Scientist: The target is a thioredoxin domain-containing protein from Sphingomonadales: MRGKLAFAALAVLASAAGAAPKTAVGWNHVVNLGADGSHVLGNPAATVKLTEYISYTCPACARFTAESEGPLRIGYLTTGKVSVEVRHLLRDPIDLTVAMLANCGPKDKFFLNHTAFMRSQATWIKPLGSASAAQRSRWTTGSLVQRNRAIASDFRLYAVMQSRGYDRITADKCLADQALAQRLGNQAKQGYSMGIRSTPAFTINGKLLDDTSTWAELRPQLDASM

The starting design is an 80-residue minibinder: MKFFKGGKYRDLYAFSLTDNSVMLFLSRKGSDERIPFFVKRSEFSEELGAEIAEKADSLPDPDFASLEEILEAVKKKYKL

This is the structural model for those sequences.
Amino acid sequence: MRGKLAFAALAVLASAAGAAPKTAVGWNHVVNLGADGSHVLGNPAATVKLTEYISYTCPACARFTAESEGPLRIGYLTTGKVSVEVRHLLRDPIDLTVAMLANCGPKDKFFLNHTAFMRSQATWIKPLGSASAAQRSRWTTGSLVQRNRAIASDFRLYAVMQSRGYDRITADKCLADQALAQRLGNQAKQGYSMGIRSTPAFTINGKLLDDTSTWAELRPQLDASM
Amino acid sequence: MKFFKGGKYRDLYAFSLTDNSVMLFLSRKGSDERIPFFVKRSEFSEELGAEIAEKADSLPDPDFASLEEILEAVKKKYKL
């Protein structure tokens, strides 16, 4: 009798392991990949699919992250009705380097890496304001890995990655990833092909929202879609 | 990054996205606006960059589709 129940329980667990988490700690910890390797946080069956189109060098994106992260996590993701996807709109070479670092490692590290870069933007972006022509040239010439290493060094991005638990060797492997850079470029092309011209921009269930760049502007539209 | 002056309203920047792909940024003078698109590195030249910048500046408010059309027309002209 105990052996038959153990076999049945094991079969049920194996079946459940092939599907979305049913007994999960919470949707805040569920990450899946979207088109071109984007990251989706929350219930994969959520009926309200929010997509954020962002740039790491955009001040408004950093402000949005600071305003929205807590409320989205506590009041929306936990319901299982809302999922949040982040897609990249690459606007400059520094944005590309930061995006490649944020995408470093397992998919479930992305949102913490993303938040780390957005919350510290005002600090790491400072060298842009005083950059010489020679420094700017190092950010735009040479191979992918040469440009990325120059940017990561000059903007102290390795320190942000170290705070996230990545050593220099691991970060440099991500900065050398040609396929990752191409996938990020594909995300940017998709975003611009939808008519997105500035960041942050948002879709709910694939529909581009007009005149929305702050949490205060997004939240009522998100609530209305629930 | 190579800089191509477009004219009155816009400039074009180009840099490698990967070792085989070049990303182009169309910027508007006095704005944070950035419109990226990309071409194969083997297809990119100084002449291509300069002509894209010039044609894009002739559009008062280009969208991504308009810029892709300019890119395809210029590539066809240079047999790319």
């Amino acid at each position: 009798m105990r052996g038959k129940l153990a076999f049945a329980a094991l079969a049920v667990l194996a079946s459940a392991a092939g599907a979305a988490p049913k007994t999960a700690v919470g949707w805040n910890h569920v990450v899946n990949l979207g088109a071109d390797g984007s990251h989706v946080l929350g219930n994969p069956a959520a009926t309200v699919k929010l997509t954020e189109y962002i740039s790491y060098t955009c001040p408004a994106c950093a402000r949005f992250t600071a305003e929205s992260e807590g409320p989205l996590r506590i009041g929306y993701l936990t319901t299982g009705k809302v999922s949040v996807e982040v897609r990249h709109l690459l606007r400059d070479p520094i944005d590309l380097t930061v995006a490649m670092l944020a995408n470093c490692g397992p998919k479930d590290k992305f949102f913490l890496n993303h938040t780390a870069f957005m919350r510290s933007q005002a600090t790491w972006i400072k060298p842009l304001g005083s950059a010489s022509a020679a420094q700017r040239s190092r950010w735009t010439t040479g191979s992918l890995v040469q440009r990325n290493r120059a940017i990561a060094s000059d903007f102290r991005l390795y320190a942000v990655m170290q705070s996230r638990g990545y050593d220099r060797i691991t970060a440099d492997k991500c900065l050398a990833d040609q396929a990752l850079a191409q996938r990020l470029g594909n995300q940017a092309k998709q975003g611009y092909s939808m008519g997105i011209r500035s960041t942050p921009a948002f879709t709910i269930n694939g529909k581009l929202l007009d005149d929305t760049s702050t949490w205060a502007e997004l939240r009522p539209q998100l609530d209305a879609s629930m | 990054m190579k800089f191509f002056k477009g004219g009155k309203y816009r400039d074009l920047y180009a840099f490698s996205l990967t070792d085989n792909s070049v990303m182009l940024f169309l910027s508007r003078k006095g704005s944070d606006e950035r419109i990226p698109f990309f071409v194969k590195r083997s297809e990119f030249s100084e002449e291509l960059g300069a002509e894209i910048a010039e044609k894009a500046d002739s559009l008062p408010d280009p969208d991504f589709a308009s810029l892709e059309e300019i890119l395809e027309a210029v590539k066809k002209k240079y047999k790319l």

How does it sit?

Colleague: The structures and binding changes are all computed by a model, not measured. The binder lays its strands across the target, with F15 on target D92 and P93, L17 among target L96, A181, Q182 and G185, and F38 on target G185 and K189. Binder D19 hydrogen-bonds to target L144 and Q178, while a binder helix brings F64 against target Y192.

Scientist: The first trial is F25D/E33W/F38N/F64Q. F25 covers target L90, R91 and D92, E33 grazes target R197, and F38 and F64 share target K189. Does binding improve?

Colleague: No, predicted binding declines. W33 leans on target R197, but D25 has no stable partner, N38 only brushes target Q182, and Q64 keeps just target S193. Replacing three aromatic rings with polar groups probably sacrifices too much packing.

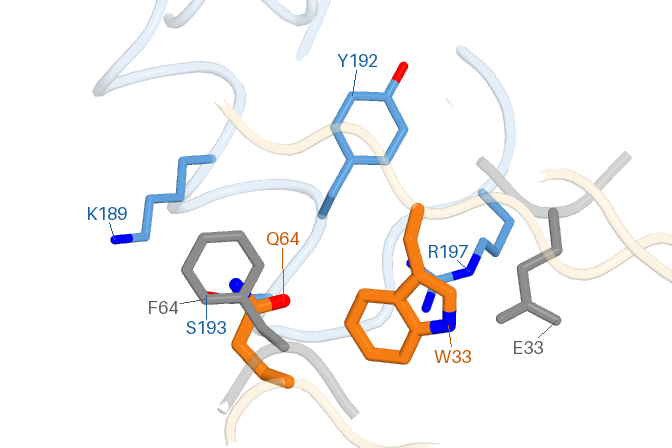
F64Q and E33W near target K189, Y192, S193 and R197, with the old binder overlaid on the new pose, old side chains gray, new ones orange and target residues blue. Here and below, any dashes link polar atoms that lie close in one sampled model; the text counts only contacts that most of the models share.

Scientist: Does L17W/M23H/F25V tend to improve or spoil binding? L17 rests against target L96, and M23 and F25 against target L90.

Colleague: It is predicted to spoil it badly. No reliable pose emerges, so contacts cannot explain why. Reshaping three hydrophobic side chains together may disrupt the fit.

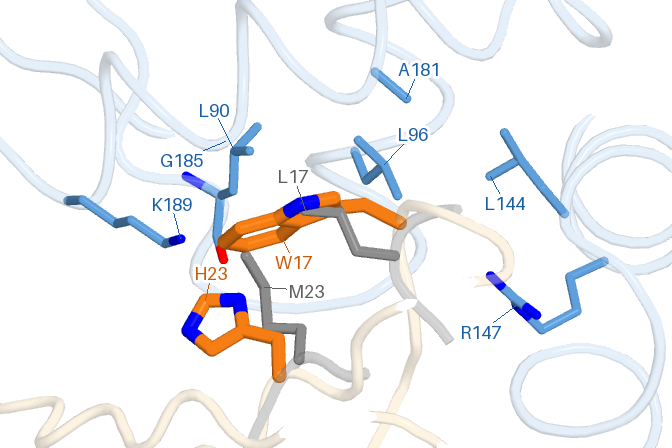
L17W and M23H with target L90, L96, A181 and G185.

Scientist: Is L17M/P36S/F38Y/F64K beneficial, detrimental or neutral? L17 and F38 meet target G185, while P36 and F64 meet target Y192.

Colleague: Strongly detrimental in the model, which cannot place this binder with confidence. Lost hydrophobic cover around target Y192 is one possible cause.

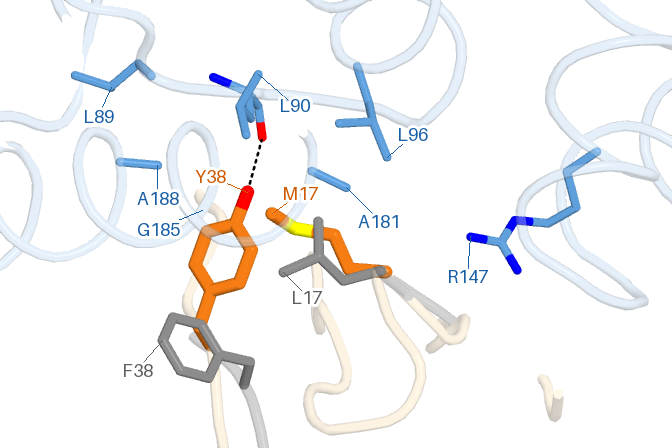
L17M and F38Y with target L90, L96, G185 and A188.

Scientist: Would T18L/D19H/P62E/F64L tighten or loosen the grip? T18 and D19 engage target Q178, P62's backbone bonds to target R197, and F64 covers target K189, Y192 and S193.

Colleague: Loosen it greatly, by prediction. The pose is again uncertain, though histidine may be unable to reproduce D19's hydrogen bonds.

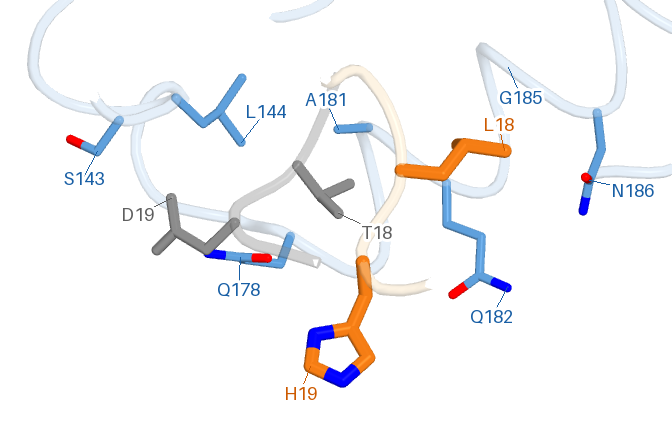
T18L and D19H with target S143, L144, Q178 and Q182.

Scientist: Does P36G/S58E/D63S improve or worsen binding? P36 lies on target Y192, S58 has no lasting contact, and D63 skims target R197.

Colleague: It improves predicted binding, so these mutations carry forward. G36 hardly reaches target Y192, and E58 and S63 make no stable contact. Binder F25 now meets target Y192 and S21 bonds to target Q182, though some other packing is lost. Removing proline from a strand may let the sheet settle differently, but that mutation isn't isolated.

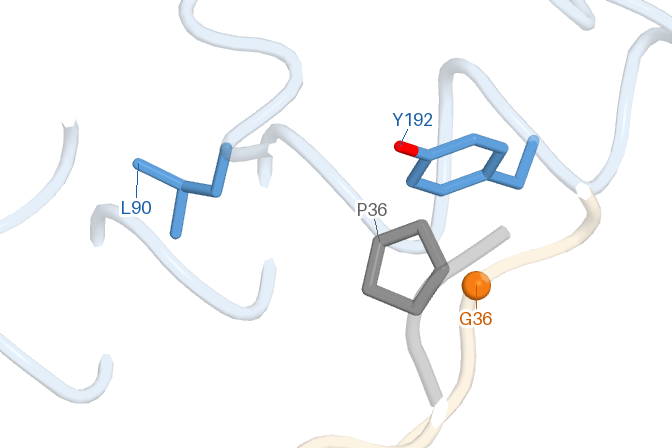
P36G with target L90 and Y192.

Scientist: In that design, F15 touches target D92, P93 and L96, S16's backbone bonds to target R147, R34 engages target R91, Y192 and R197, and E68 grazes target S193. Does F15L/S16P/R34N/E68L improve on it?

Colleague: Yes, computed binding improves, making this the best design so far. P16 keeps the backbone bond and also presses against target R147, which gains a bond to binder L17's backbone. L15 loses target L96, N34 keeps only the backbone bond to target R197, and L68 has no stable contact. Proline may hold the backbone in a helpful shape, though any of the four could contribute.

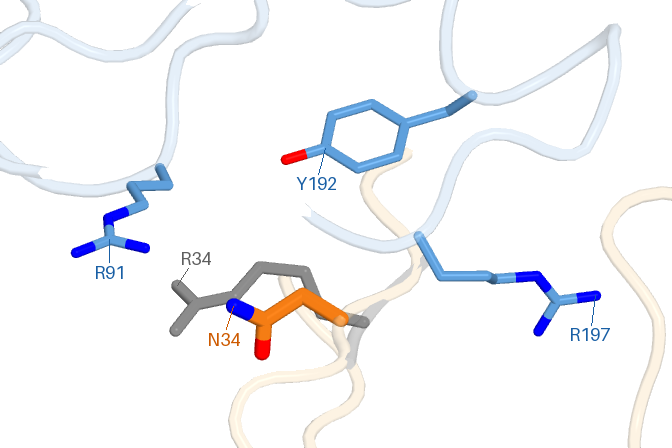
R34N with target R91, Y192 and R197.

Scientist: Does L17W/S21E/F38D tend to help or spoil binding? L17 sits on target L96 and G185, S21 brushes target Q182, and F38 covers target G185 and K189.

Colleague: The model says it spoils it severely. Yet W17 reaches target L90, E21 bonds to target Q182, and D38 forms a salt bridge with target K189. These gains apparently cannot offset losing the F38 ring and some packing by binder residues 15, 16 and 18.

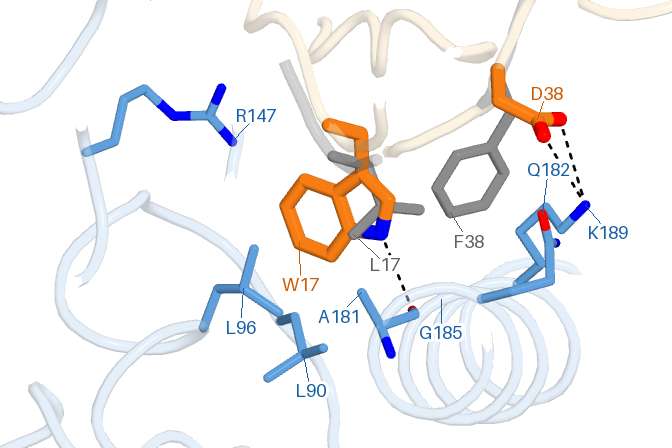
L17W and F38D with target L90, L96, G185 and K189.

Scientist: How would you label L17V/T18M/D32E/G36D? L17 contacts target L96, T18 contacts target A181 and Q182, and D32 and G36 just reach target R197 and Y192, respectively.

Colleague: Highly detrimental, according to the prediction. There is no dependable pose to interpret, but valine may be too short, or aspartate unwelcome beside target Y192.

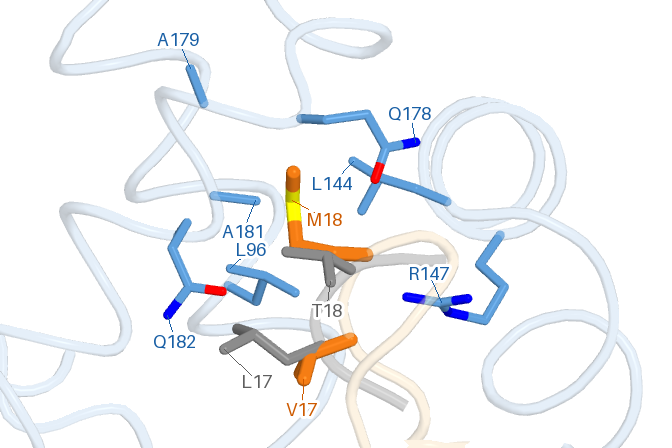
L17V and T18M overlaid on the earlier design's pose, with target L96, Q178, A181 and Q182.

Scientist: Would L17Y/E33R/F38Y/F64W tighten or loosen the hold? L17 and F38 share target G185, E33 lies along target R197, and F64 meets target Y192 and S193.

Colleague: It is expected to loosen it sharply. Y17 bonds to target A181's backbone, but R33 shifts to target S198, Y38 loses target K189 and W64 loses target S193. The larger side chains may fit poorly, and target R197 may repel the new arginine.

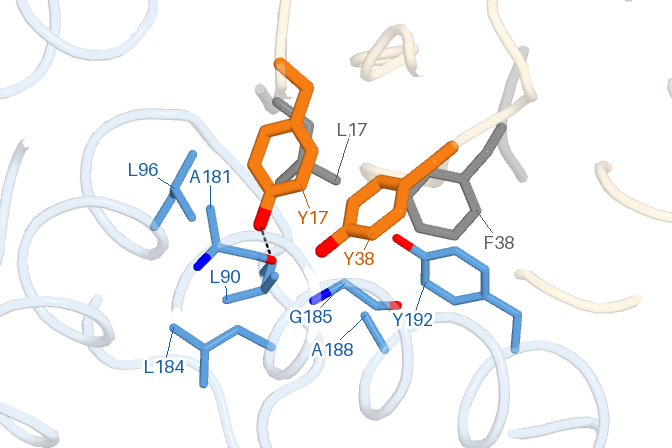
L17Y and F38Y with target L96, A181, G185 and Y192.

Scientist: Can you tell me whether M1H/D32E/F64D improves or worsens binding? M1 touches target D92 and P93 and bonds to target T140, D32 grazes target R197, and F64 rests on target Y192 and S193.

Colleague: It is predicted to worsen it greatly. H1 scarcely meets target T140, while E32 and D64 only skim target R197. Losing two hydrophobic contact points is the likely cost.

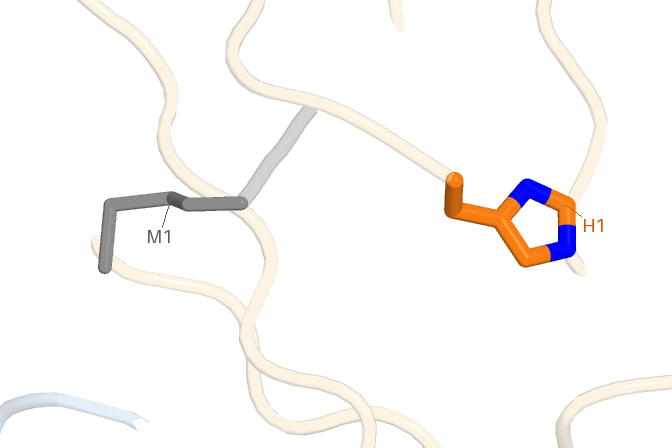
M1H with the old binder overlaid on the new pose and no target residue close enough to draw.

Scientist: Does K5E/L15F/N34R improve on the best design so far? K5 has no lasting contact, L15 touches target D92 and P93, and N34 bonds to target R197's backbone.

Colleague: Yes, modelled binding improves, and all three are kept. Two restore starting residues: F15 regains target L96, and R34 regains its bond to target R91's backbone. Those contacts plausibly help, although E5, still without a partner, could act through overall charge. This also hints that the earlier gain comes from S16P or E68L.

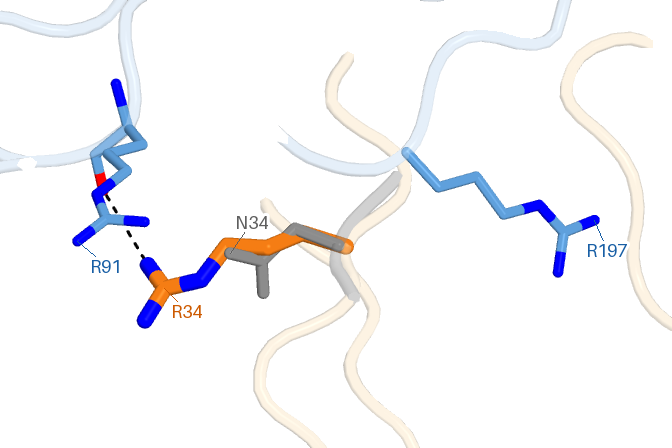
N34R with target R91 and R197.

Scientist: Does F15N/L17W/E33K tend to improve or spoil that design? F15 and L17 share target L96, and E33 leans on target R197.

Colleague: It tends to spoil predicted binding. N15 holds only target P93, although W17 adds target L90 and A181, and K33 stays against target R197. The missing F15 ring and the neighboring positive charges are both plausible causes.

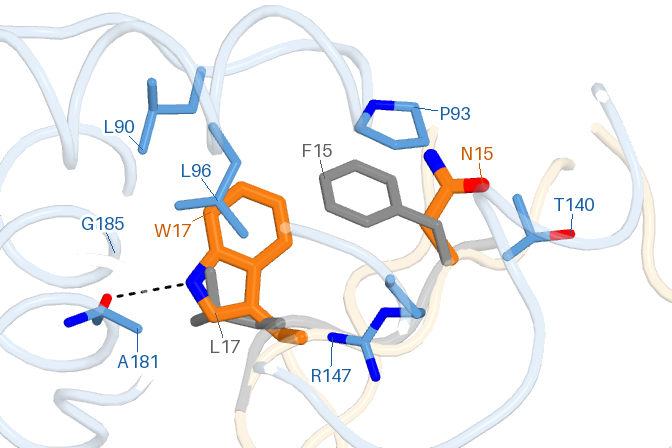
L17W and F15N with target L90, P93, L96 and A181.

Scientist: Beneficial, detrimental or neutral for P16F/T18D/E33D? P16 nestles against target T140 and R147, T18 against target A181 and Q182, and E33 against target R197.

Colleague: Detrimental, by a large computed margin. F16 retains only the backbone bond to target R147, D18 trades its packing for a hydrogen bond to target Q182, and D33 still meets target R197. Close fit seems to matter more here than an added polar bond.

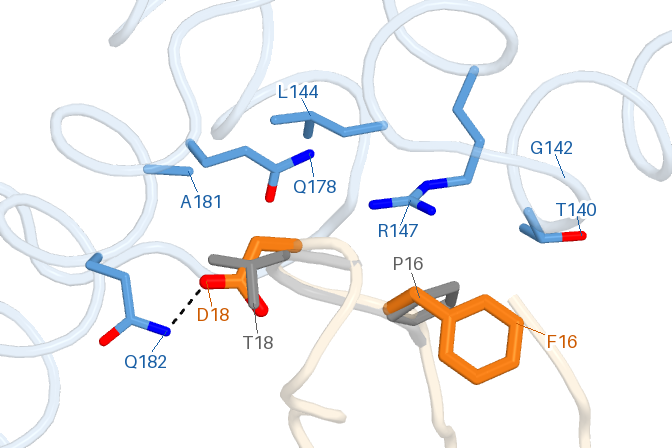
T18D and P16F with target T140, R147, A181 and Q182.

Scientist: Would D19Q/S21T/F38L tighten or loosen the grip? D19 touches target S143 and bonds to target L144 and Q178, S21 brushes target Q182, and F38 covers target G185 and K189.

Colleague: Loosen it, the model predicts. Q19 keeps only its backbone bond to target Q178, while T21 bonds to target Q182 and L38 keeps both partners. Losing the short aspartate's bonds is a likely cause, though packing on target L90 also goes.

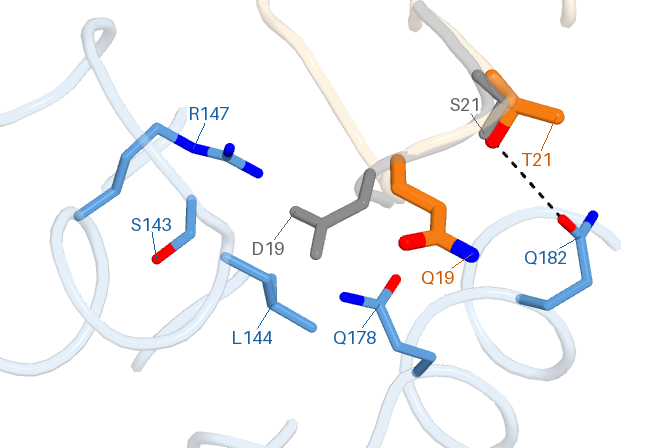
D19Q and S21T with target S143, L144, Q178 and Q182.

Scientist: Does F15M/I35Y/F38Y improve or worsen binding? F15 spans target D92, P93 and L96, I35 touches target R197, and F38 lies over target G185 and K189.

Colleague: It worsens predicted binding considerably. M15 loses target L96, and Y38 leaves target G185 and bonds to target N186. Y35 stays on target R197, which loses its bond to binder P62. Both phenylalanines probably fit their patches better than these replacements.

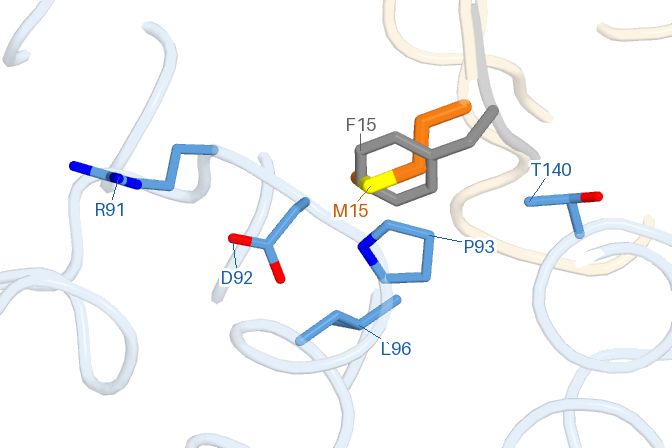
F15M with target D92, P93 and L96.

Scientist: Which design is best overall?

Colleague: The one carrying K5E/S16P/P36G/S58E/D63S/E68L, predicted to bind far better than the start, with a confidently modelled interface: MKFFEGGKYRDLYAFPLTDNSVMLFLSRKGSDERIGFFVKRSEFSEELGAEIAEKADELPDPSFASLLEILEAVKKKYKL

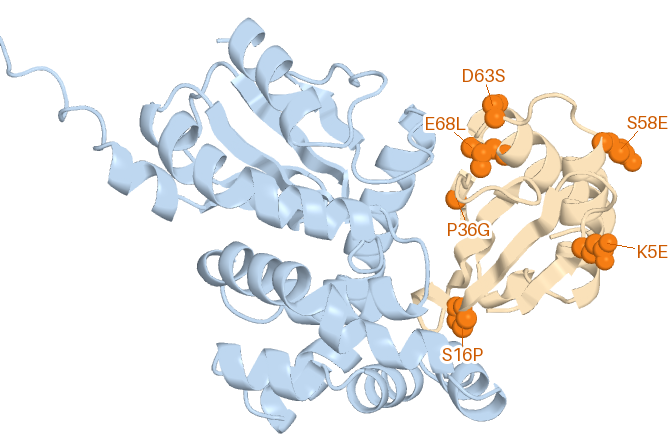
The final complex, with the target pale blue, the binder pale orange and side chains that differ from the start as orange spheres.

Scientist: So what does this target want from a binder?

Colleague: The predictions favor a hydrophobic binder face: phenylalanine at 15 and leucine at 17 around target L96, M23 and F25 on target L90, and phenylalanines at 38 and 64 along the target helix from G185 to S193. They also favor compact P16 and T18, aspartate at 19 bonding to target L144 and Q178, and arginine at 34 reaching target R91's backbone. Glycine is accommodated at 36.

They argue against polar or charged replacements for the interface phenylalanines, and against trading packing for an extra hydrogen bond or salt bridge. Every variant that changes L17, T18, D19, F38 or F64 fares worse in the model, though always alongside other mutations, so each position's preference remains an inference.